# Designing a nanobody against an Acidobacteriota DUF4286 domain-containing protein

Target sequence, possibly one domain of the protein: MFCYEVRAAVEDRLRGDFEAYMLAKHIADVLETGCFVRARFESNEGYYATSYIATDKGEIDRYLEHYTEAMRDDFKVHFPVGIELSRTISEE

Starting nanobody, numbered sequentially along its chain: QVQLQESGGGLVQAGGSLRLSCAASGNTSNINITGWYRQAPGKERELVASINSGGGTKYADSVKGRFTISRDNAKNTVYLQMNSLKPEDTAVYYCAAILRTDLNPRGLNVVLTRYWGQGTQVTVSS

Every structure and binding effect described here is a computational prediction rather than a measurement.

## The CDR loops against the target's helix and strand

What happens with I33L/V110I, in the binder's CDR1 and CDR3?

Prediction: The variant ranks lower than the starting design, which remains the baseline, the best design so far. Binder I33 rests against target helix residues A28 and E32, whereas leucine keeps only E32. At binder position 110, isoleucine preserves valine's packing with target L23 and backbone hydrogen bond to target F41, but binder R100 loses contact with L23. Either change in shape could be responsible.

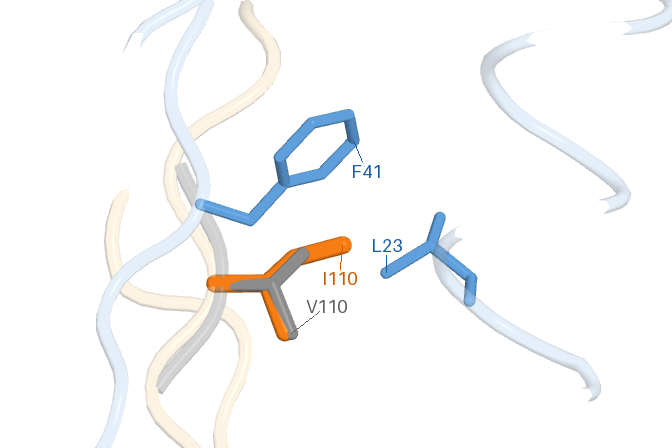
V110I is shown with target L23 and F41, with the old side chain in gray, the new one in orange and target residues in blue. Here and below, any dashes link polar atoms that lie close in one sampled model; some don't hold up in repeat predictions, and the text doesn't count them.

How does L108G, in CDR3, fare?

Prediction: It is predicted to weaken binding and is dropped. Binder L108 lies against target E19, F41, S43 and Y48, and its backbone hydrogen-bonds to that of S43. Glycine loses that bond and only grazes target F41, E42 and S43. Removing the side chain probably both costs packing and loosens the loop.

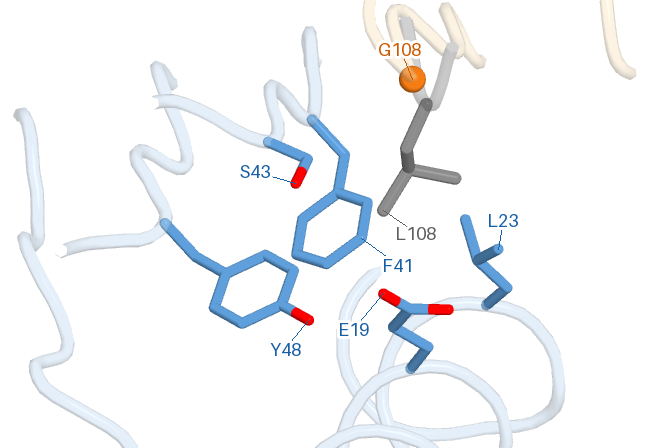
L108G is shown with target E19, L23, F41, S43 and Y48.

What does S50L/L112Q, in CDR2 and CDR3, do?

Prediction: The pair is predicted to be damaging, so the baseline stays. Binder S50 hydrogen-bonds to target E32, while leucine can only lean against that acid. At binder position 112, glutamine keeps the backbone bond to target A39 but contacts target L31 instead of I27. Each substitution is a plausible mismatch, one depriving a charge of a polar partner and the other putting an amide beside hydrophobic residues.

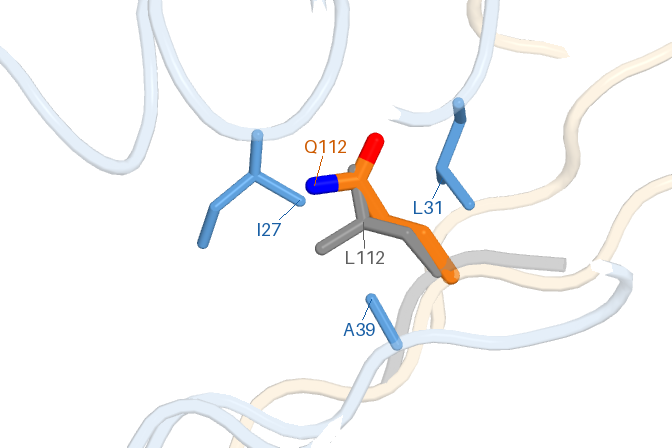
L112Q is shown with target I27, L31 and A39.

How does K58N/I98T, also in CDR2 and CDR3, compare with the baseline?

Prediction: It ranks lower and is set aside. Binder K58 forms salt bridges with target D29 and E32, but the shorter, neutral asparagine scarcely reaches E32. Threonine gives up most of binder I98's contact with target L31. Binder R114 also shifts its contacts, gaining target V37 while losing packing with G34 and a hydrogen bond to F36. Lost charge pairing and lost packing may both contribute.

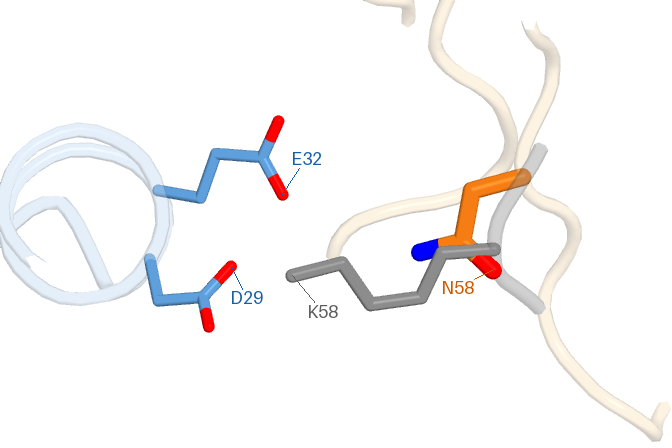
K58N is shown with target D29 and E32.

What follows from I33F/T113K, in CDR1 and CDR3?

Prediction: This variant is predicted to bind more weakly and is not kept. Phenylalanine holds no lasting target contact, where binder I33 meets target A28 and E32. Binder T113 only brushes target V37 and R38; lysine settles against R38, while binder V111 loses that contact. Binder I98 gains target A28. A poorly fitting ring or a positive charge beside arginine could explain the result.

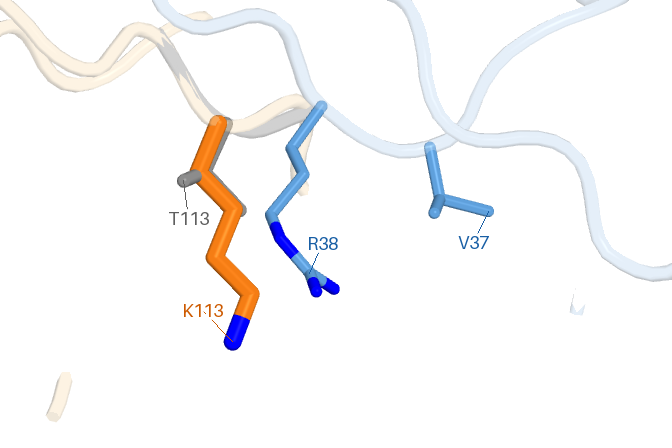
T113K is shown with target V37 and R38.

## CDR3 packing and the charged surfaces

What is the effect of N109K in CDR3?

Prediction: It is predicted to be tolerated, ranking about level with the baseline, which stays. Binder N109 hydrogen-bonds to target R40 and lies against target E42. Lysine retains only the E42 contact, suggesting that the hydrogen bond is dispensable.

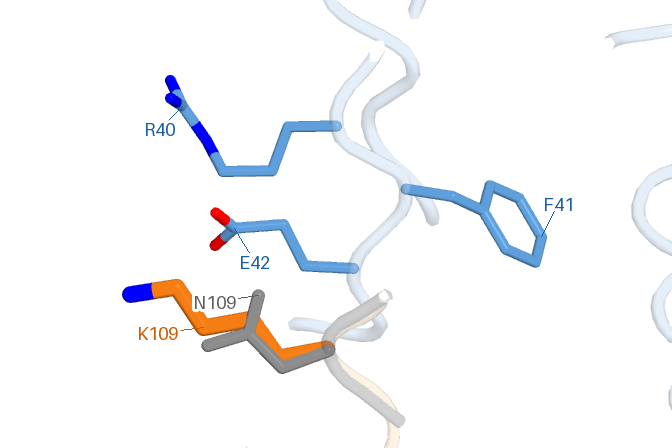
N109K is shown with target R40, F41 and E42.

How does L108V, a shorter branched side chain in CDR3, perform?

Prediction: The rank is essentially unchanged, and the baseline keeps leucine. Valine retains target E19 and F41, adds E42 and gives up packing with S43 and Y48. Unlike glycine, it preserves the backbone bond to target S43. That bond and modest packing seem sufficient here.

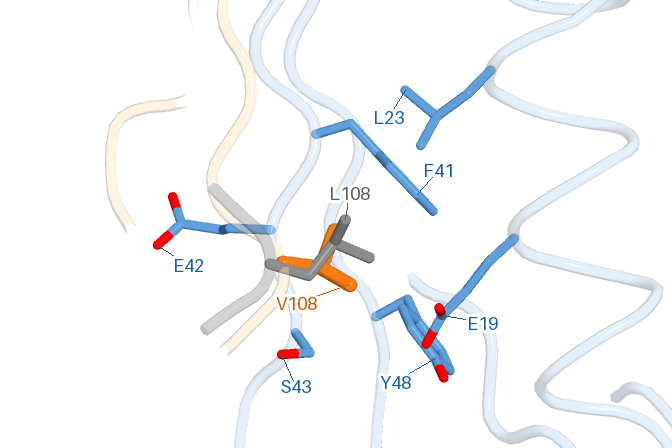
L108V is shown with target E19, L23, F41, E42, S43 and Y48.

What happens with I98A, near the start of CDR3?

Prediction: The substitution is predicted to diminish binding and is discarded. Binder I98 reaches target L31, whereas alanine makes no consistent contact. Binder I33 also loses target A28, and binder R114 loses its packing with target G34 and its bond to F36. Isoleucine may both cover a hydrophobic spot and support neighbouring binder residues.

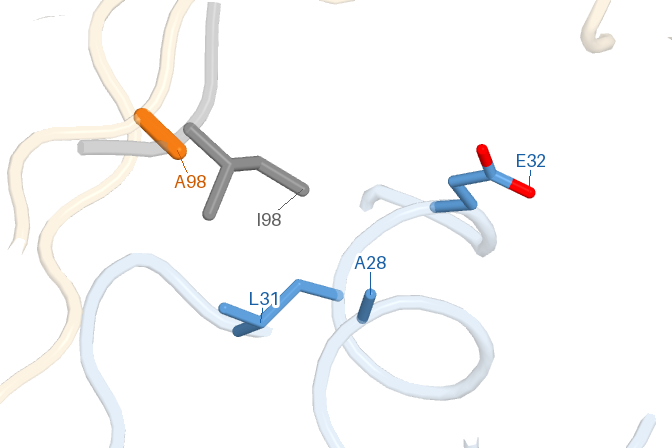
I98A is shown with target A28, L31 and E32.

What does V110W, an aromatic substitution in CDR3, do?

Prediction: It is predicted to weaken binding greatly, so valine stays. Like valine, tryptophan contacts target L23 and pairs with the backbone of target F41. Around it, however, binder R100, L108 and N109 lose their packing with target L23, Y48 and E42, respectively, although binder L112 gains target L31. The large ring probably crowds its neighbours out of position.

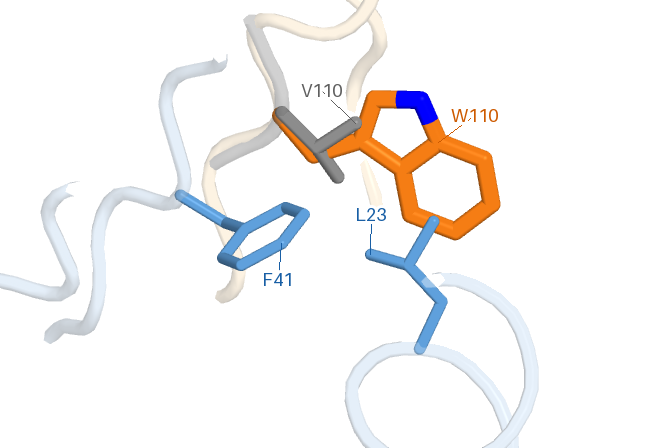
V110W is shown with target L23 and F41.

Where does K58Y/L108V, in CDR2 and CDR3, rank?

Prediction: It ranks lower, leaving the baseline in place. Tyrosine loses binder K58's salt bridges to target D29 and E32 and finds no stable replacement. Binder V108 keeps just its backbone bond to target S43, and binder I33 and N109 lose target A28 and E42, respectively. Because L108V alone is tolerated, losing the lysine is the likelier cause.

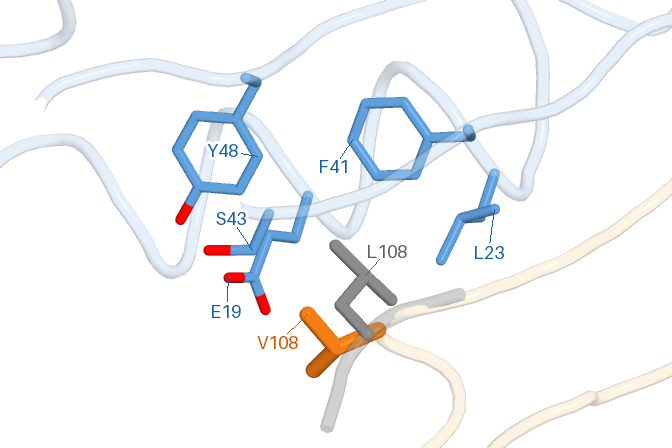
L108V is shown with target E19, L23, F41, S43 and Y48.

## The helix face and the adjoining strand

How does L112F, in CDR3, fare?

Prediction: It is predicted to strengthen binding and becomes the baseline. Binder L112 packs against target I27, while phenylalanine spans target L23, I27 and L31 and keeps the backbone bond to A39. Those hydrophobic residues lie on successive helical turns, forming a strip that the broader ring appears to cover more fully.

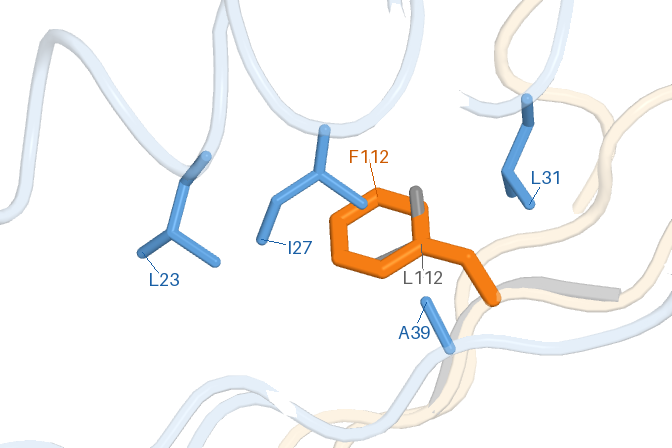
L112F is shown with target L23, I27, L31 and A39.

What happens when I33Y/S50H is added in CDR1 and CDR2?

Prediction: The variant ranks far lower and is dropped. At binder position 33, tyrosine keeps target A28, loses E32 and hydrogen-bonds to the backbone of A24. Histidine preserves binder S50's hydrogen bond to target E32 and also presses against it. Meanwhile, binder framework residue L47 loses target E32, and binder R114 loses its bond to target G34. The added bulk may disturb the fit along the helix, though neither substitution is tested alone.

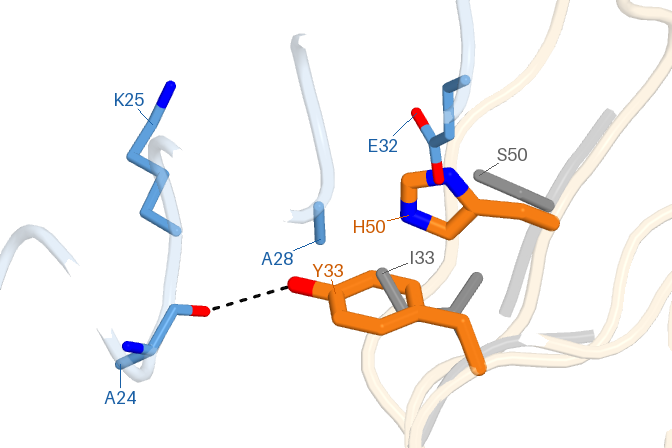
I33Y/S50H is shown with target A24, K25, A28 and E32.

What does N109D, a negative charge in CDR3, do?

Prediction: Binding is predicted to stay much the same, and asparagine is retained. Aspartate turns the hydrogen bond with target R40 into a salt bridge but also sits against the negatively charged target E42. Binder R100 loses target L23. Attraction and repulsion may cancel, or, given the similar result with lysine, this position may matter little.

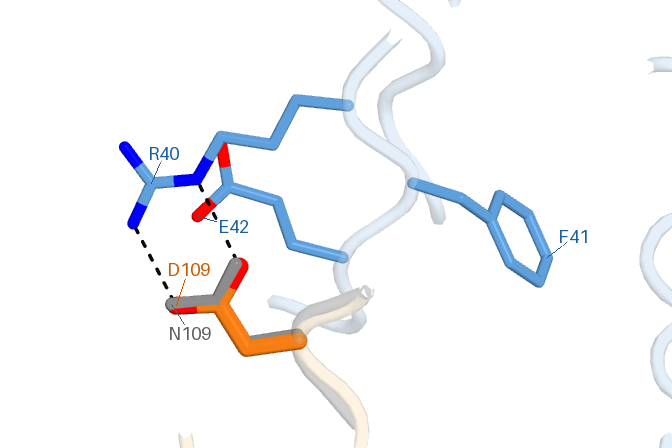
N109D is shown with target R40, F41 and E42.

And F112D, a negative charge farther along CDR3?

Prediction: It is predicted to be severely damaging, so phenylalanine stays. Aspartate keeps the backbone bond to target A39 and still touches I27 and L31, but loses L23, whose backbone now accepts a hydrogen bond from binder R100. The likely cost is removing a charge from water and placing it against a hydrophobic strip.

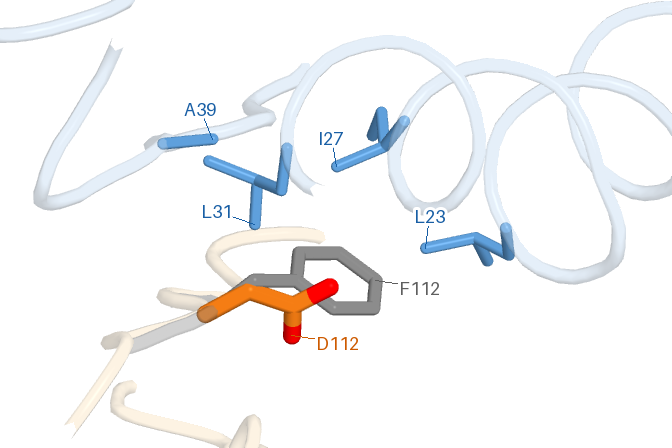
F112D is shown with target L23, I27, L31 and A39.

How does I33V, in CDR1, compare?

Prediction: This variant is predicted to bind more tightly, making I33V/L112F the baseline. Valine only skims target A28 and E32, where isoleucine packs against them, and binder F112 loses target L31. These contacts do not explain the gain. A smaller side chain that keeps its beta branch may simply fit with less strain.

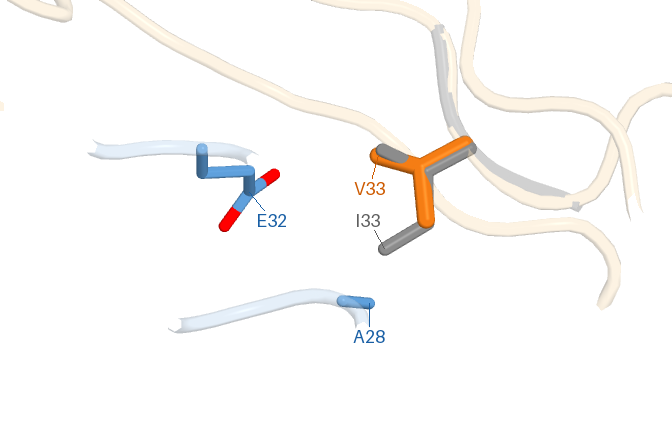
I33V is shown with target A28 and E32.

## Along the length of CDR3

What is the effect of L108P in CDR3?

Prediction: It ranks about the same and is not adopted here. Proline keeps leucine's packing with target E19, F41 and S43 but loses E42 and Y48. The backbone bond to target S43 survives, as proline's carbonyl can still accept a hydrogen bond. Binder V33 and I98 gain target E32, and binder F112 regains target L31, perhaps offsetting the losses.

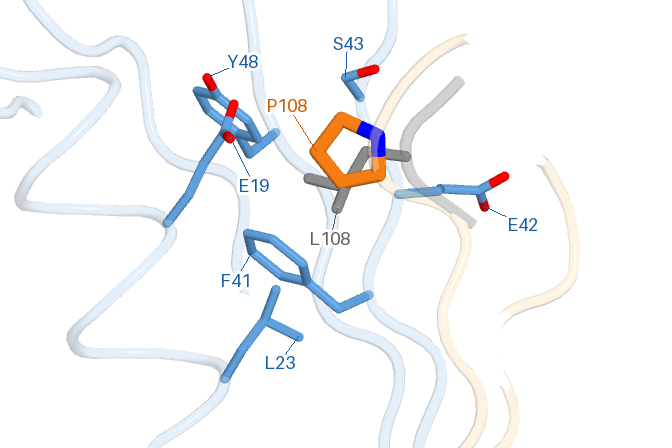
L108P is shown with target E19, L23, F41, E42, S43 and Y48.

What follows from R100P/F112L, both in CDR3?

Prediction: The pair is predicted to diminish binding sharply and is discarded. Both positions lose target L23, with leucine keeping target I27 and the A39 backbone bond. Binder N32 gains a bond to the target L23 backbone, but binder framework residue E44 loses its salt bridge to target R62, and binder V111 and R114 also shed packing. Undoing L112F probably accounts for part of the decline, and proline may reshape the loop.

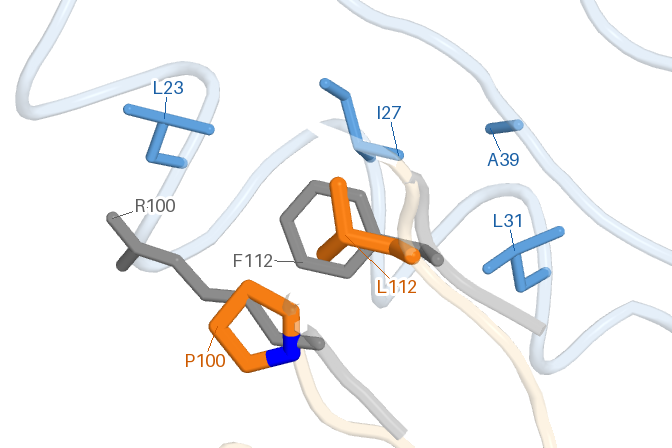
R100P/F112L is shown with target L23, I27, L31 and A39.

How does V111E, in CDR3, perform?

Prediction: It is predicted to be tolerated without a clear gain, so valine remains. Binder V111 lies against target R38 and R40, and glutamate exchanges that packing for a salt bridge to R40. Binder N109 loses its own bond to R40, while binder L103, N109 and T113 pick up packing with target R40, E42 and R38, respectively. The exchanges appear to balance.

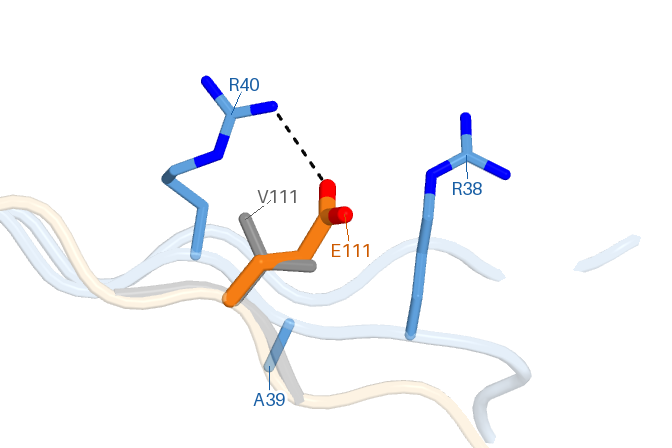
V111E is shown with target R38, A39 and R40.

Where does L108P/R114L, both in CDR3, rank?

Prediction: It ranks higher and becomes the baseline. Proline again keeps target E19, F41 and S43, including the backbone bond. Leucine gives up binder R114's hydrogen bonds to the backbones of target L31, G34 and F36, but keeps the backbone pairing with target V37 and now packs against it. Binder I98 gains target A28. Since L108P alone changes little, R114L probably drives the gain, alone or together with proline, perhaps because leucine is easier to bury than arginine.

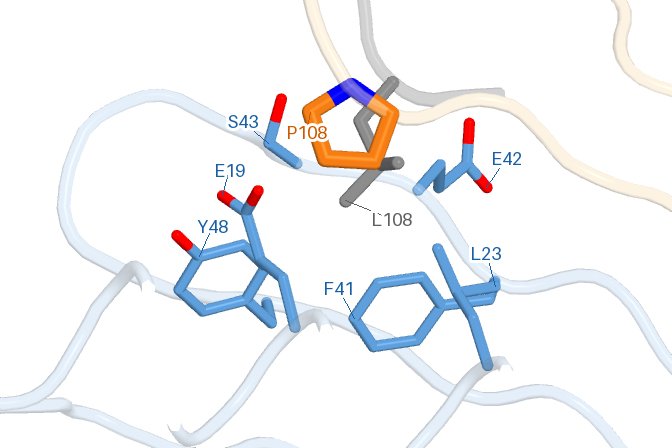
L108P is shown with target E19, L23, F41, E42, S43 and Y48.

## The whole interface

The best design overall carries I33V/L108P/L112F/R114L. It ranks far higher than the starting nanobody, and its interface is predicted with confidence.

Final sequence: QVQLQESGGGLVQAGGSLRLSCAASGNTSNINVTGWYRQAPGKERELVASINSGGGTKYADSVKGRFTISRDNAKNTVYLQMNSLKPEDTAVYYCAAILRTDLNPRGPNVVFTLYWGQGTQVTVSS

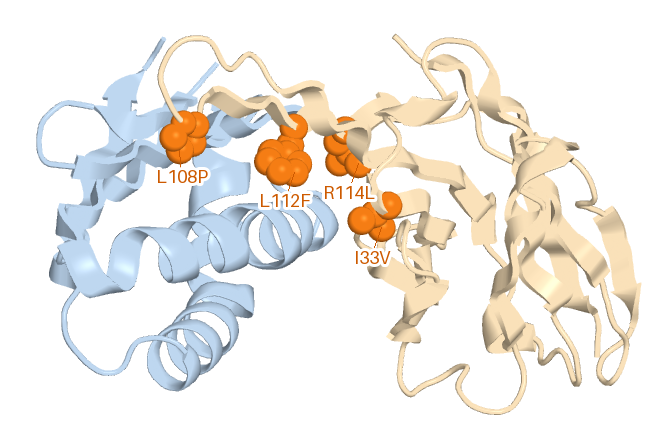
The final complex is shown with the target in pale blue, the binder in pale orange and the side chains that differ from the start as orange spheres.

## What this target wants from a binder

The predictions favor a CDR3 that runs alongside the target's strand, with binder positions 108, 110, 112 and 114 bonded backbone to backbone with target S43, F41, A39 and V37. Each suits a nonpolar side chain of a particular size: leucine, valine or proline at 108, compact valine at 110, phenylalanine at 112 against the helix's hydrophobic strip, and probably leucine at 114.

Along the helix, they favor valine at binder position 33 and isoleucine at 98, over target L31. Binder K58 pairs with target D29 and E32, and binder S50 and framework Y37 also hydrogen-bond to E32. These look worth keeping, although K58 and S50 are changed only alongside other substitutions and Y37 is untested. Binder positions 109 and 111 accept the charges tried, but new salt bridges there bring no predicted gain.

In the binder, the predictions argue against glycine at 108, alanine at 98 and especially tryptophan at 110 or aspartate at 112. Less certainly, they also disfavor aromatic residues at 33, bulk at 50, proline at 100 and loss of the positive charge at 58.